Student: The target is an anti-sigma factor antagonist from Pseudonocardiaceae, with this sequence: MRPGRVGTRGGVKPVEVVWADGYTVHVAVAGELNLATGDVVLRKLSSLVDRGYVHLVIDASKVSFCDSSGLGALLRARARASAVAGDLTIRSASPQLRRVLEIAGIQKLLLS

The starting design is a 79-residue minibinder: SVVEEELEQLMKNYEGFRKLRAWAEQNPEHARVFRESQRAAIQADTDEEAARVFLEEVERRNPEFYRELVEEIRRLLRQ

Here is the predicted structure of the unmutated complex.
Amino acid sequence: MRPGRVGTRGGVKPVEVVWADGYTVHVAVAGELNLATGDVVLRKLSSLVDRGYVHLVIDASKVSFCDSSGLGALLRARARASAVAGDLTIRSASPQLRRVLEIAGIQKLLLS
Amino acid sequence: SVVEEELEQLMKNYEGFRKLRAWAEQNPEHARVFRESQRAAIQADTDEEAARVFLEEVERRNPEFYRELVEEIRRLLRQ
């Protein structure tokens, strides 16, 4: 028996800000990128852009799975940043994510 | 609240929030409070949450600036 219930901590958040400075924010994305989690990621990244953090730097080294919906979320977030002269780059990609980007032929758009 | 919705509206128009930030930068104390309140809202998942936390933090840190900020948000929305 654990010492009481640990609490109501939910599961791992799919997106978390690591740090921000000026117009740039560094964000960690983790776990599976699919339809549901992609919507969450897109909403948070879009809100960061809306708040003036137009340069999105993504650490995706802990992304364990990515399907077409998850990839679409990243591309739409990039489009939102690009619309205001910003960008989205993936600084680190897990092997699983890197493979998906390469198969889709867009590694040059997202990986710098 | 009404002000939260007004700020959300301004945020969705990127130029609006950029102008609000530039206006706040005209006064070093207001600029500092603005930035600290942005940081307090940094983990917000949505514009709605971000606007709420941001406004709460501005009001807590500097109530006089908060009143000016609300007036400026409304001015920018009318443009």

How does it sit on the target?

Tutor: All the structures and binding effects here are computed predictions, not measurements. The helical binder gathers around target R51. Binder M11, F17 and A50 rest against that arginine, Q38 hydrogen-bonds to its backbone, and the backbones of A41 and A44 also bond to it. Binder Y14 lies against target V54 and V84.

In a binder loop, I42 meets target V17 and Y53, Q43 bonds to target V17 and K44, and D45 forms salt bridges with target K13 and K44. Just beyond, binder D47 bonds to target S47, near the like charge of target D50.

Student: Could you help me understand the effect of K12R+A22L on how well the binder recognises the target?

Tutor: Predicted recognition improves. Binder position 12, in helix 1, only grazes target D50 with either side chain, and position 22, in helix 2, makes no lasting contact. The contacts don't explain the gain, and neither edit can be credited alone. This mutant becomes the parent sequence.

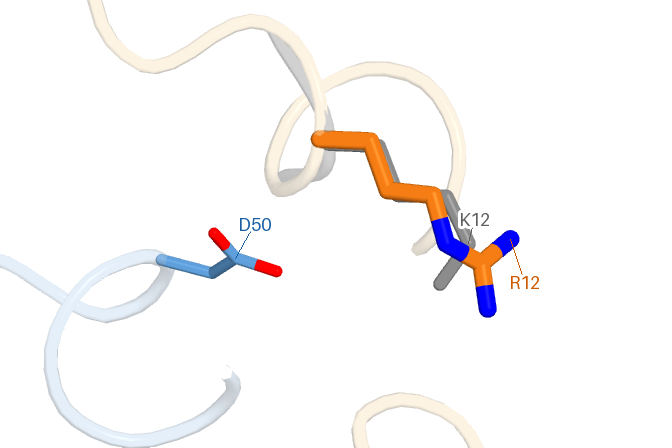
K12R near target D50, with the old side chain gray, the new one orange and the target residue blue. Here and below, any dashes link polar atoms that lie close in one sampled model; the discussion ignores those that don't recur across predictions.

Student: What consequence does Q38N have for binding?

Tutor: Predicted binding becomes stronger. The shorter amide in helix 3 keeps the hydrogen bond to the backbone of target R51, while the nearby loop rearranges its contacts. Binder I42 gains target L48, and the backbones of I42 and A44 now bond to target K44. Binder Q43 gives up some contacts, and A44 releases target R51. The shorter reach may seat the loop better. Q38N joins the parent sequence.

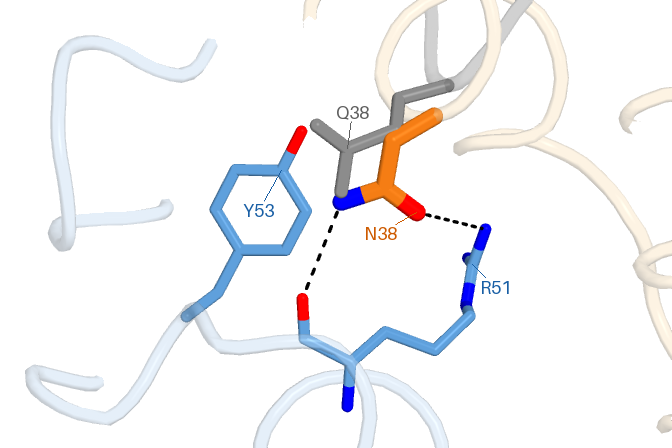
Q38N with target R51 and Y53.

Student: Would the binder bind better or worse after A41E?

Tutor: Far worse, according to the prediction. Binder A41, in helix 3, bonds to target R51 through its backbone. Glutamate replaces that with a salt bridge, and binder D47 loses a hydrogen bond to target S47. Pairing the charges apparently cannot make up for disturbing a close fit.

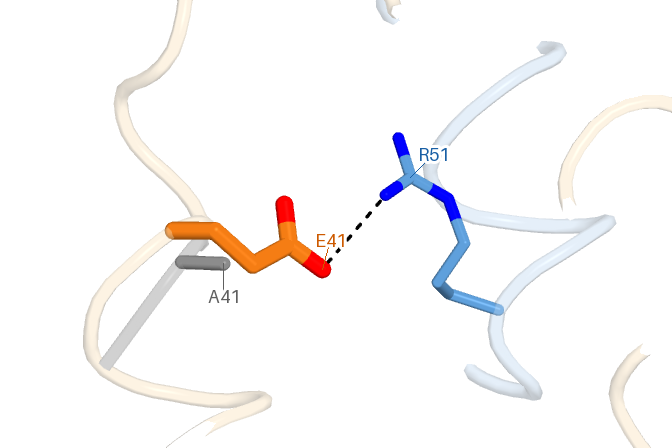
A41E with target R51.

Student: How does A41Y affect recognition?

Tutor: Predicted recognition suffers badly. The mutant has no reliable placement, so its contacts can't be read. Perhaps a large ring cannot fit where the binder backbone approaches target R51.

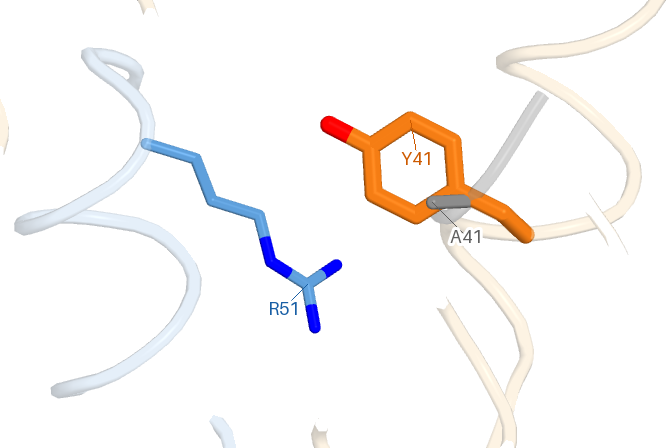
A41Y with target R51.

Student: What does A41Q+A50W do to binding?

Tutor: Modelled binding becomes much weaker. Binder Q41 loses the backbone bond and merely brushes target R51, while W50, in helix 4, leans on that arginine as alanine does. Binder A44 and D47 gain interactions with it, but I42 loses its bond to target K44. Crowding at position 41 is again plausible, though tryptophan may contribute.

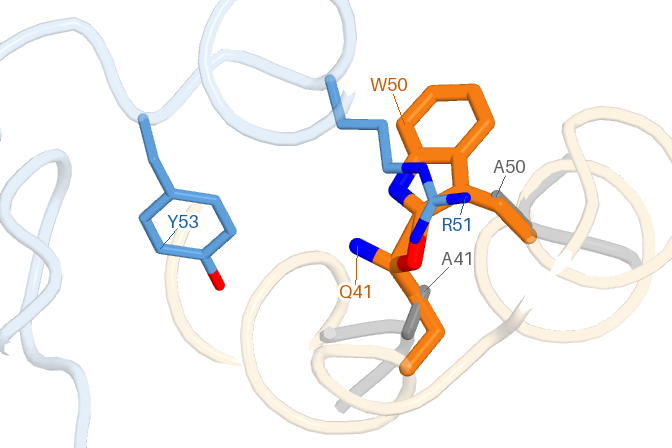
A41Q+A50W with target R51 and Y53, the old binder laid onto the new pose.

Student: Would binding be better or worse after N38F+R39F?

Tutor: It is predicted to be far worse. In the parent sequence, these helix 3 residues hydrogen-bond to the target backbone, N38 at R51 and R39 at A20. Phenylalanine side chains can make neither bond, which may be why no dependable arrangement emerges.

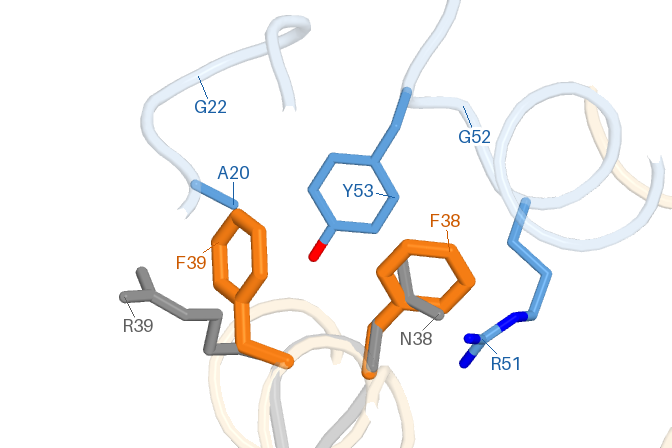
N38F+R39F laid onto the earlier pose, with target A20, G22, R51, G52 and Y53.

Student: I wonder how R12K+D45P affects recognition.

Tutor: Predicted recognition suffers. In the current parent sequence, the backbone of binder R12 bonds to target R80, whereas lysine only skims target D50 and R80. In the binder loop, proline removes D45's faint contact with target R43. It also restricts the backbone, but either edit could be responsible.

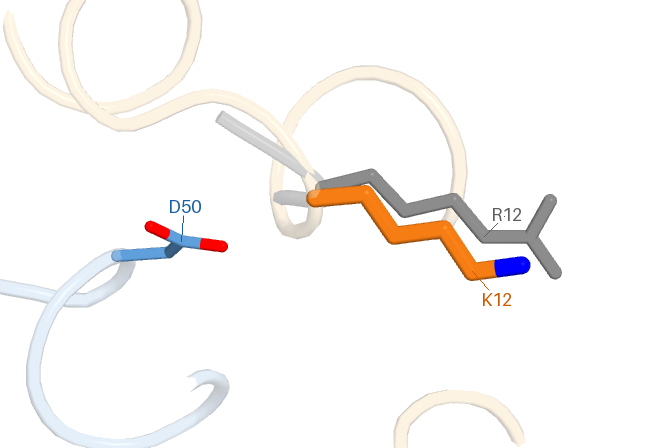
R12K with target D50.

Student: What consequence does L7A+W23F have?

Tutor: Computed binding becomes stronger. Neither binder position, in helices 1 and 2 respectively, steadily touches the target before or after, so contacts offer no explanation. The smaller side chains might alter how the helices settle together. Both edits enter the parent sequence.

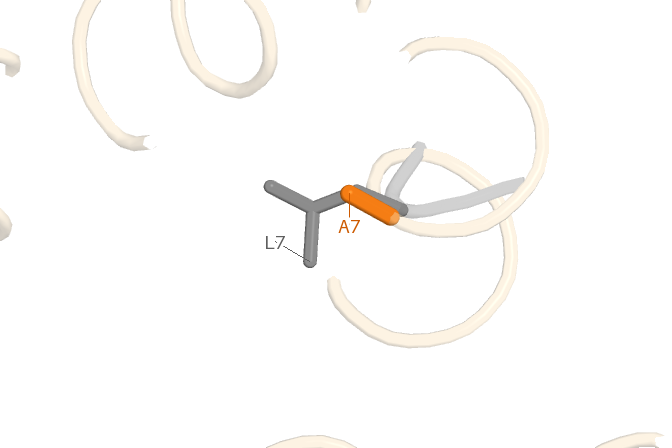
L7A, with no target residue close enough to be drawn.

Student: Would the binder do better or worse with N13R+Y14I?

Tutor: Worse, the prediction suggests. Binder Y14, in helix 2, lies across target D50, V54 and V84, but isoleucine only just reaches target A83 and V84. In the adjoining binder loop, R13 loses asparagine's light touch on target D50, and elsewhere N38 loses a bond to target R51. Losing the ring's coverage is a plausible cause.

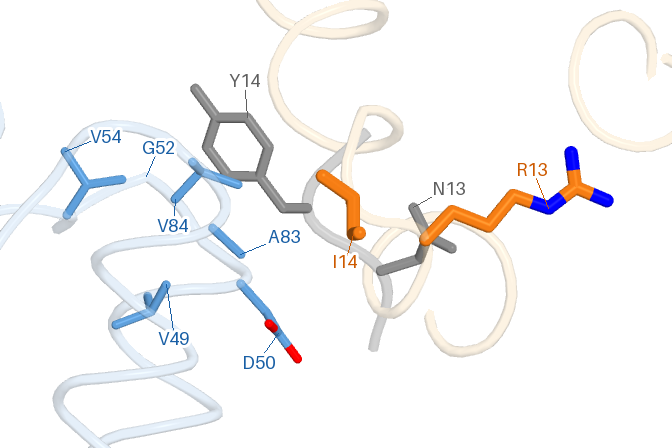
N13R+Y14I with target V49, D50, G52, V54, A83 and V84.

Student: What is the effect of Y14L on recognition?

Tutor: Modelled recognition suffers greatly. Leucine retains target D50 and V84 but misses V54. Hydrophobicity alone seems insufficient, and the patch may need a broad, flat ring to span it.

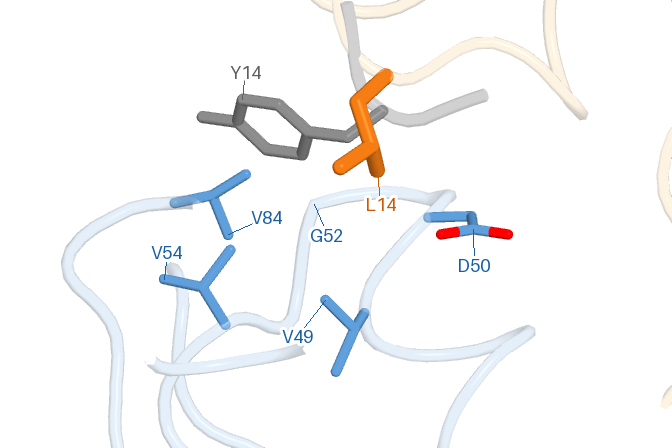
Y14L with target V49, D50, G52, V54 and V84.

Student: What happens to binding with M11R+Y14P?

Tutor: It is expected to become much weaker. Binder M11, in helix 1, rests against target R51, and arginine puts a like charge there instead. Proline keeps only target V84 of tyrosine's partners, and binder N38 loses a bond to target R51. Repulsion and lost packing could both matter, despite new contacts from binder F17 and A50.

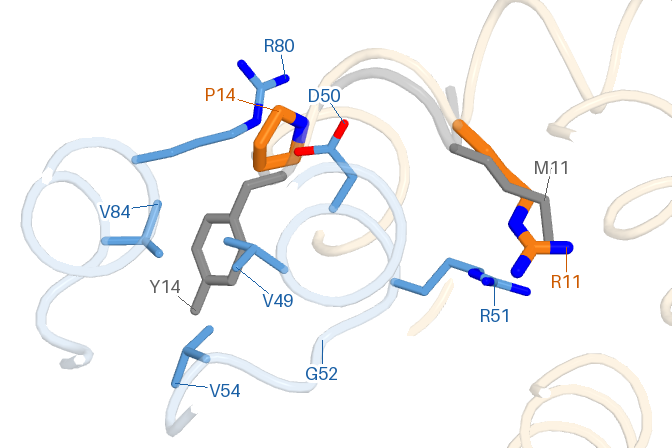
M11R+Y14P with target residues including D50, R51, V54 and V84.

Student: Would binding be better or worse after F17Y+A50K?

Tutor: Far worse, as modelled. In the parent sequence, binder F17 in helix 2 sits against target R51, and A50 lies just within its reach. The mutant has no trustworthy docked structure. Lysine near that arginine could be repelled, but this pair doesn't separate the edits.

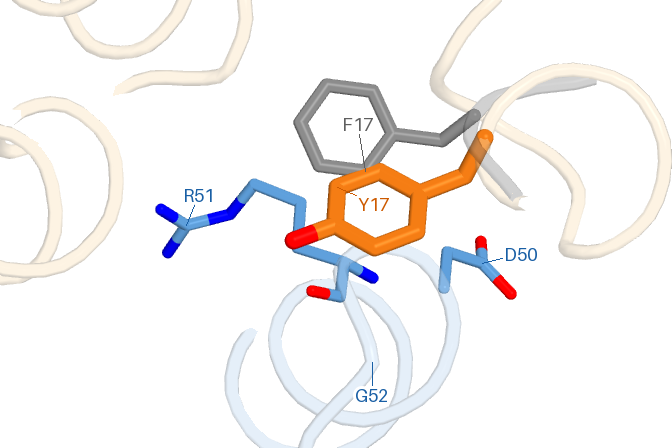
F17Y laid onto the earlier pose, with target D50, R51 and G52.

Student: Can you explain the effect of N38R+Q43V on recognition?

Tutor: Predicted recognition suffers severely. Binder N38 bonds with both the backbone and side chain of target R51. Arginine keeps the bond to that backbone and reaches target G22 and Y53, but loses the rest. Valine drops the binder loop's hydrogen bond to target V17, and binder M11 leaves target R51. The new contacts apparently don't replace the old network.

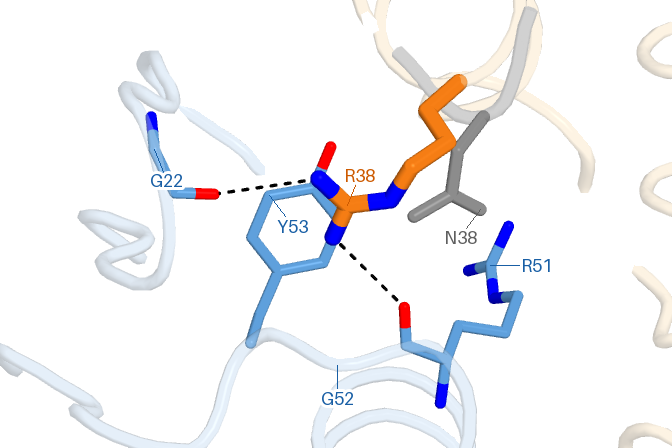
N38R with target G22, R51, G52 and Y53.

Student: What consequence does Y14F have for binding?

Tutor: Essentially none is predicted. Phenylalanine covers target D50, V54 and V84 just as tyrosine does, suggesting that the ring matters more than its hydroxyl. The parent sequence keeps Y14.

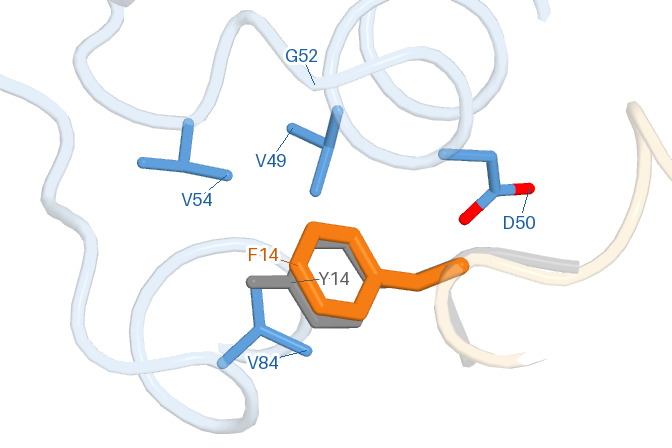
Y14F with target V49, D50, G52, V54 and V84.

Student: Would the binder bind better or worse after N13R+N38H?

Tutor: Far worse, by the prediction. Binder position 13 still grazes target D50. Histidine keeps the bond to the backbone of target R51, but trades asparagine's other bonds for contacts with target Y23 and Y53. Binder I42 loses target K44 and L48, and M11 loses target R51. The ring may shift the binder's seating, although its effect isn't isolated.

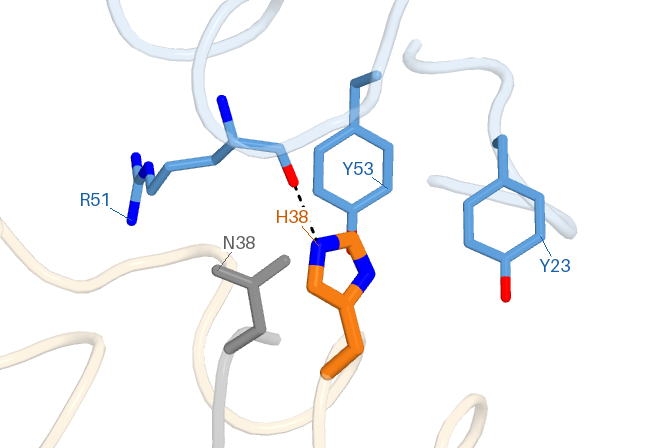
N38H with target Y23, R51 and Y53.

Student: How does Y14P alone affect recognition?

Tutor: Computed recognition suffers greatly. Proline touches target D50 and V84 but, like leucine, misses V54. It may also distort helix 2. This edit is therefore costly even without M11R.

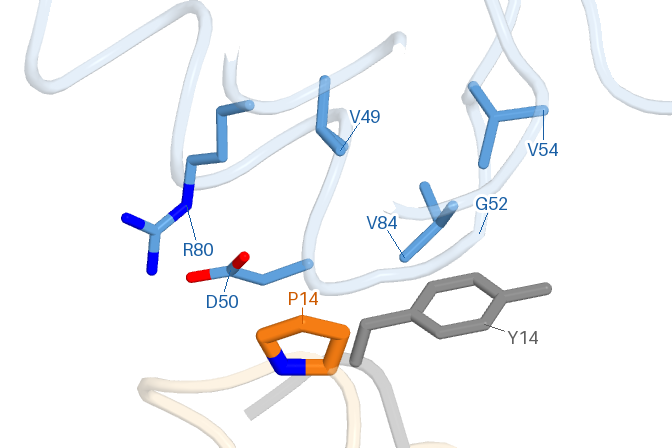
Y14P with target V49, D50, G52, V54, R80 and V84.

Student: What does F17Y alone do to binding?

Tutor: Predicted binding is about the same. The ring stays against target R51 and adds G52. Other contacts shuffle, with binder A50 settling against target R51 while M11 leaves it and N38 loses a bond to it. This points to A50K, or the combination, as the problem in F17Y+A50K. The parent sequence keeps F17.

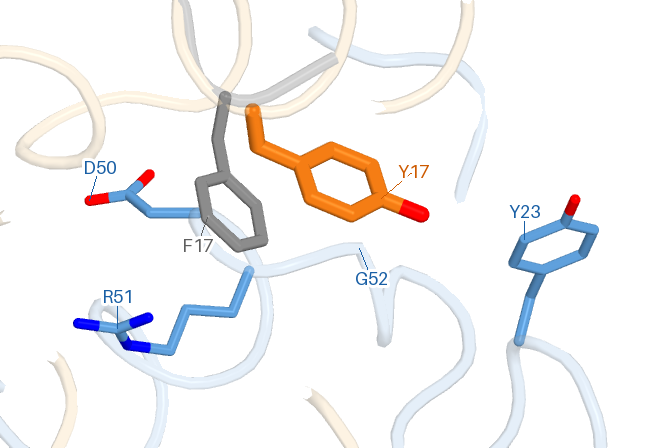
F17Y with target Y23, D50, R51 and G52.

Student: Would binding be better or worse with N13Y+A41Y?

Tutor: It is expected to be far worse. In the parent sequence, binder N13 brushes target D50 and the A41 backbone bonds to target R51, but the mutant cannot be placed with any certainty. A41Y behaves this way alone, so we learn little about N13Y.

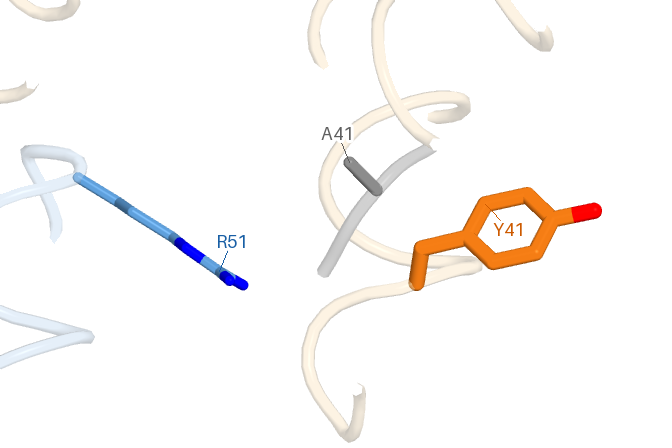
A41Y with target R51.

Student: I wonder what D47E does to recognition.

Tutor: Predicted recognition suffers. Either acid in helix 4 hydrogen-bonds to target S47. With glutamate, binder Y14 and F17 gain target G52, while M11 loses target R51. The extra length may nudge the binder, but F17Y loses that same contact without penalty, so the explanation is uncertain.

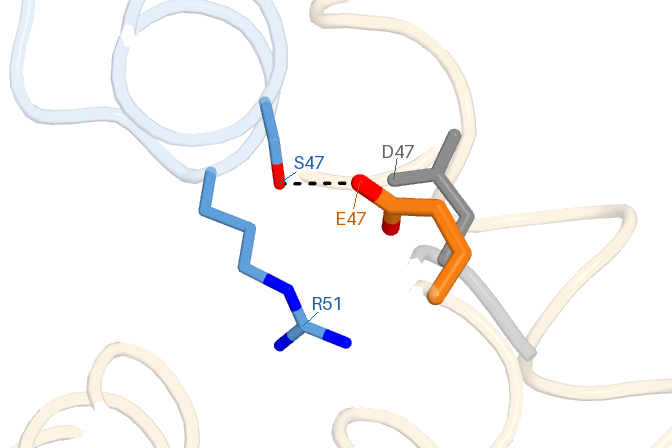
D47E with target S47 and R51.

Student: Which design comes out best overall?

Tutor: The one carrying L7A+K12R+A22L+W23F+Q38N. It is predicted to bind far better than the starting design, with a confidently modelled interface. Its sequence is: SVVEEEAEQLMRNYEGFRKLRLFAEQNPEHARVFRESNRAAIQADTDEEAARVFLEEVERRNPEFYRELVEEIRRLLRQ

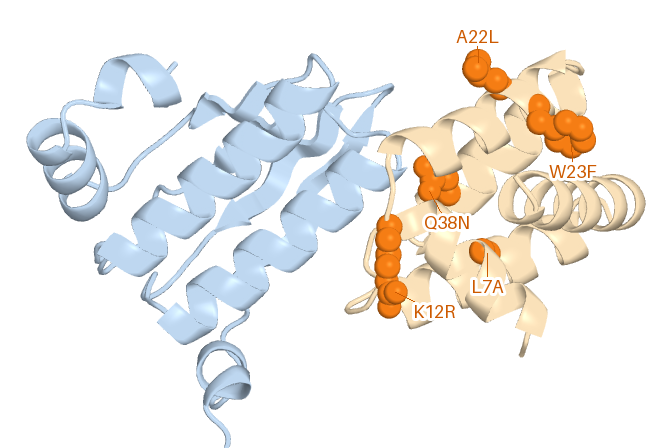
The final complex, with the target pale blue, the binder pale orange and side chains that differ from the start as orange spheres.

Student: So what does this target want from a binder?

Tutor: The predictions favor a close fit around target R51, with binder M11 and an aromatic residue at 17 against it, asparagine at 38 for hydrogen bonds, and a small alanine at 41. They favor tyrosine or phenylalanine at binder position 14, spanning target D50, V54 and V84, and aspartate over glutamate at 47, facing target S47.

The best model also sets hydrophobic binder I42 against target V17, L48 and Y53, with the loop backbone bonded to target K44. Binder R39 and Q43 bond to the target backbone at A20 and V17, though none of these binder residues is tested alone. Positions with little or no target contact can matter too.

The predictions argue against enlarging binder position 41 or removing the aromatic ring at 14. Less directly, because the evidence comes from paired edits, they discourage bulky residues at 38 and positive charges at 11 or 50, beside target R51.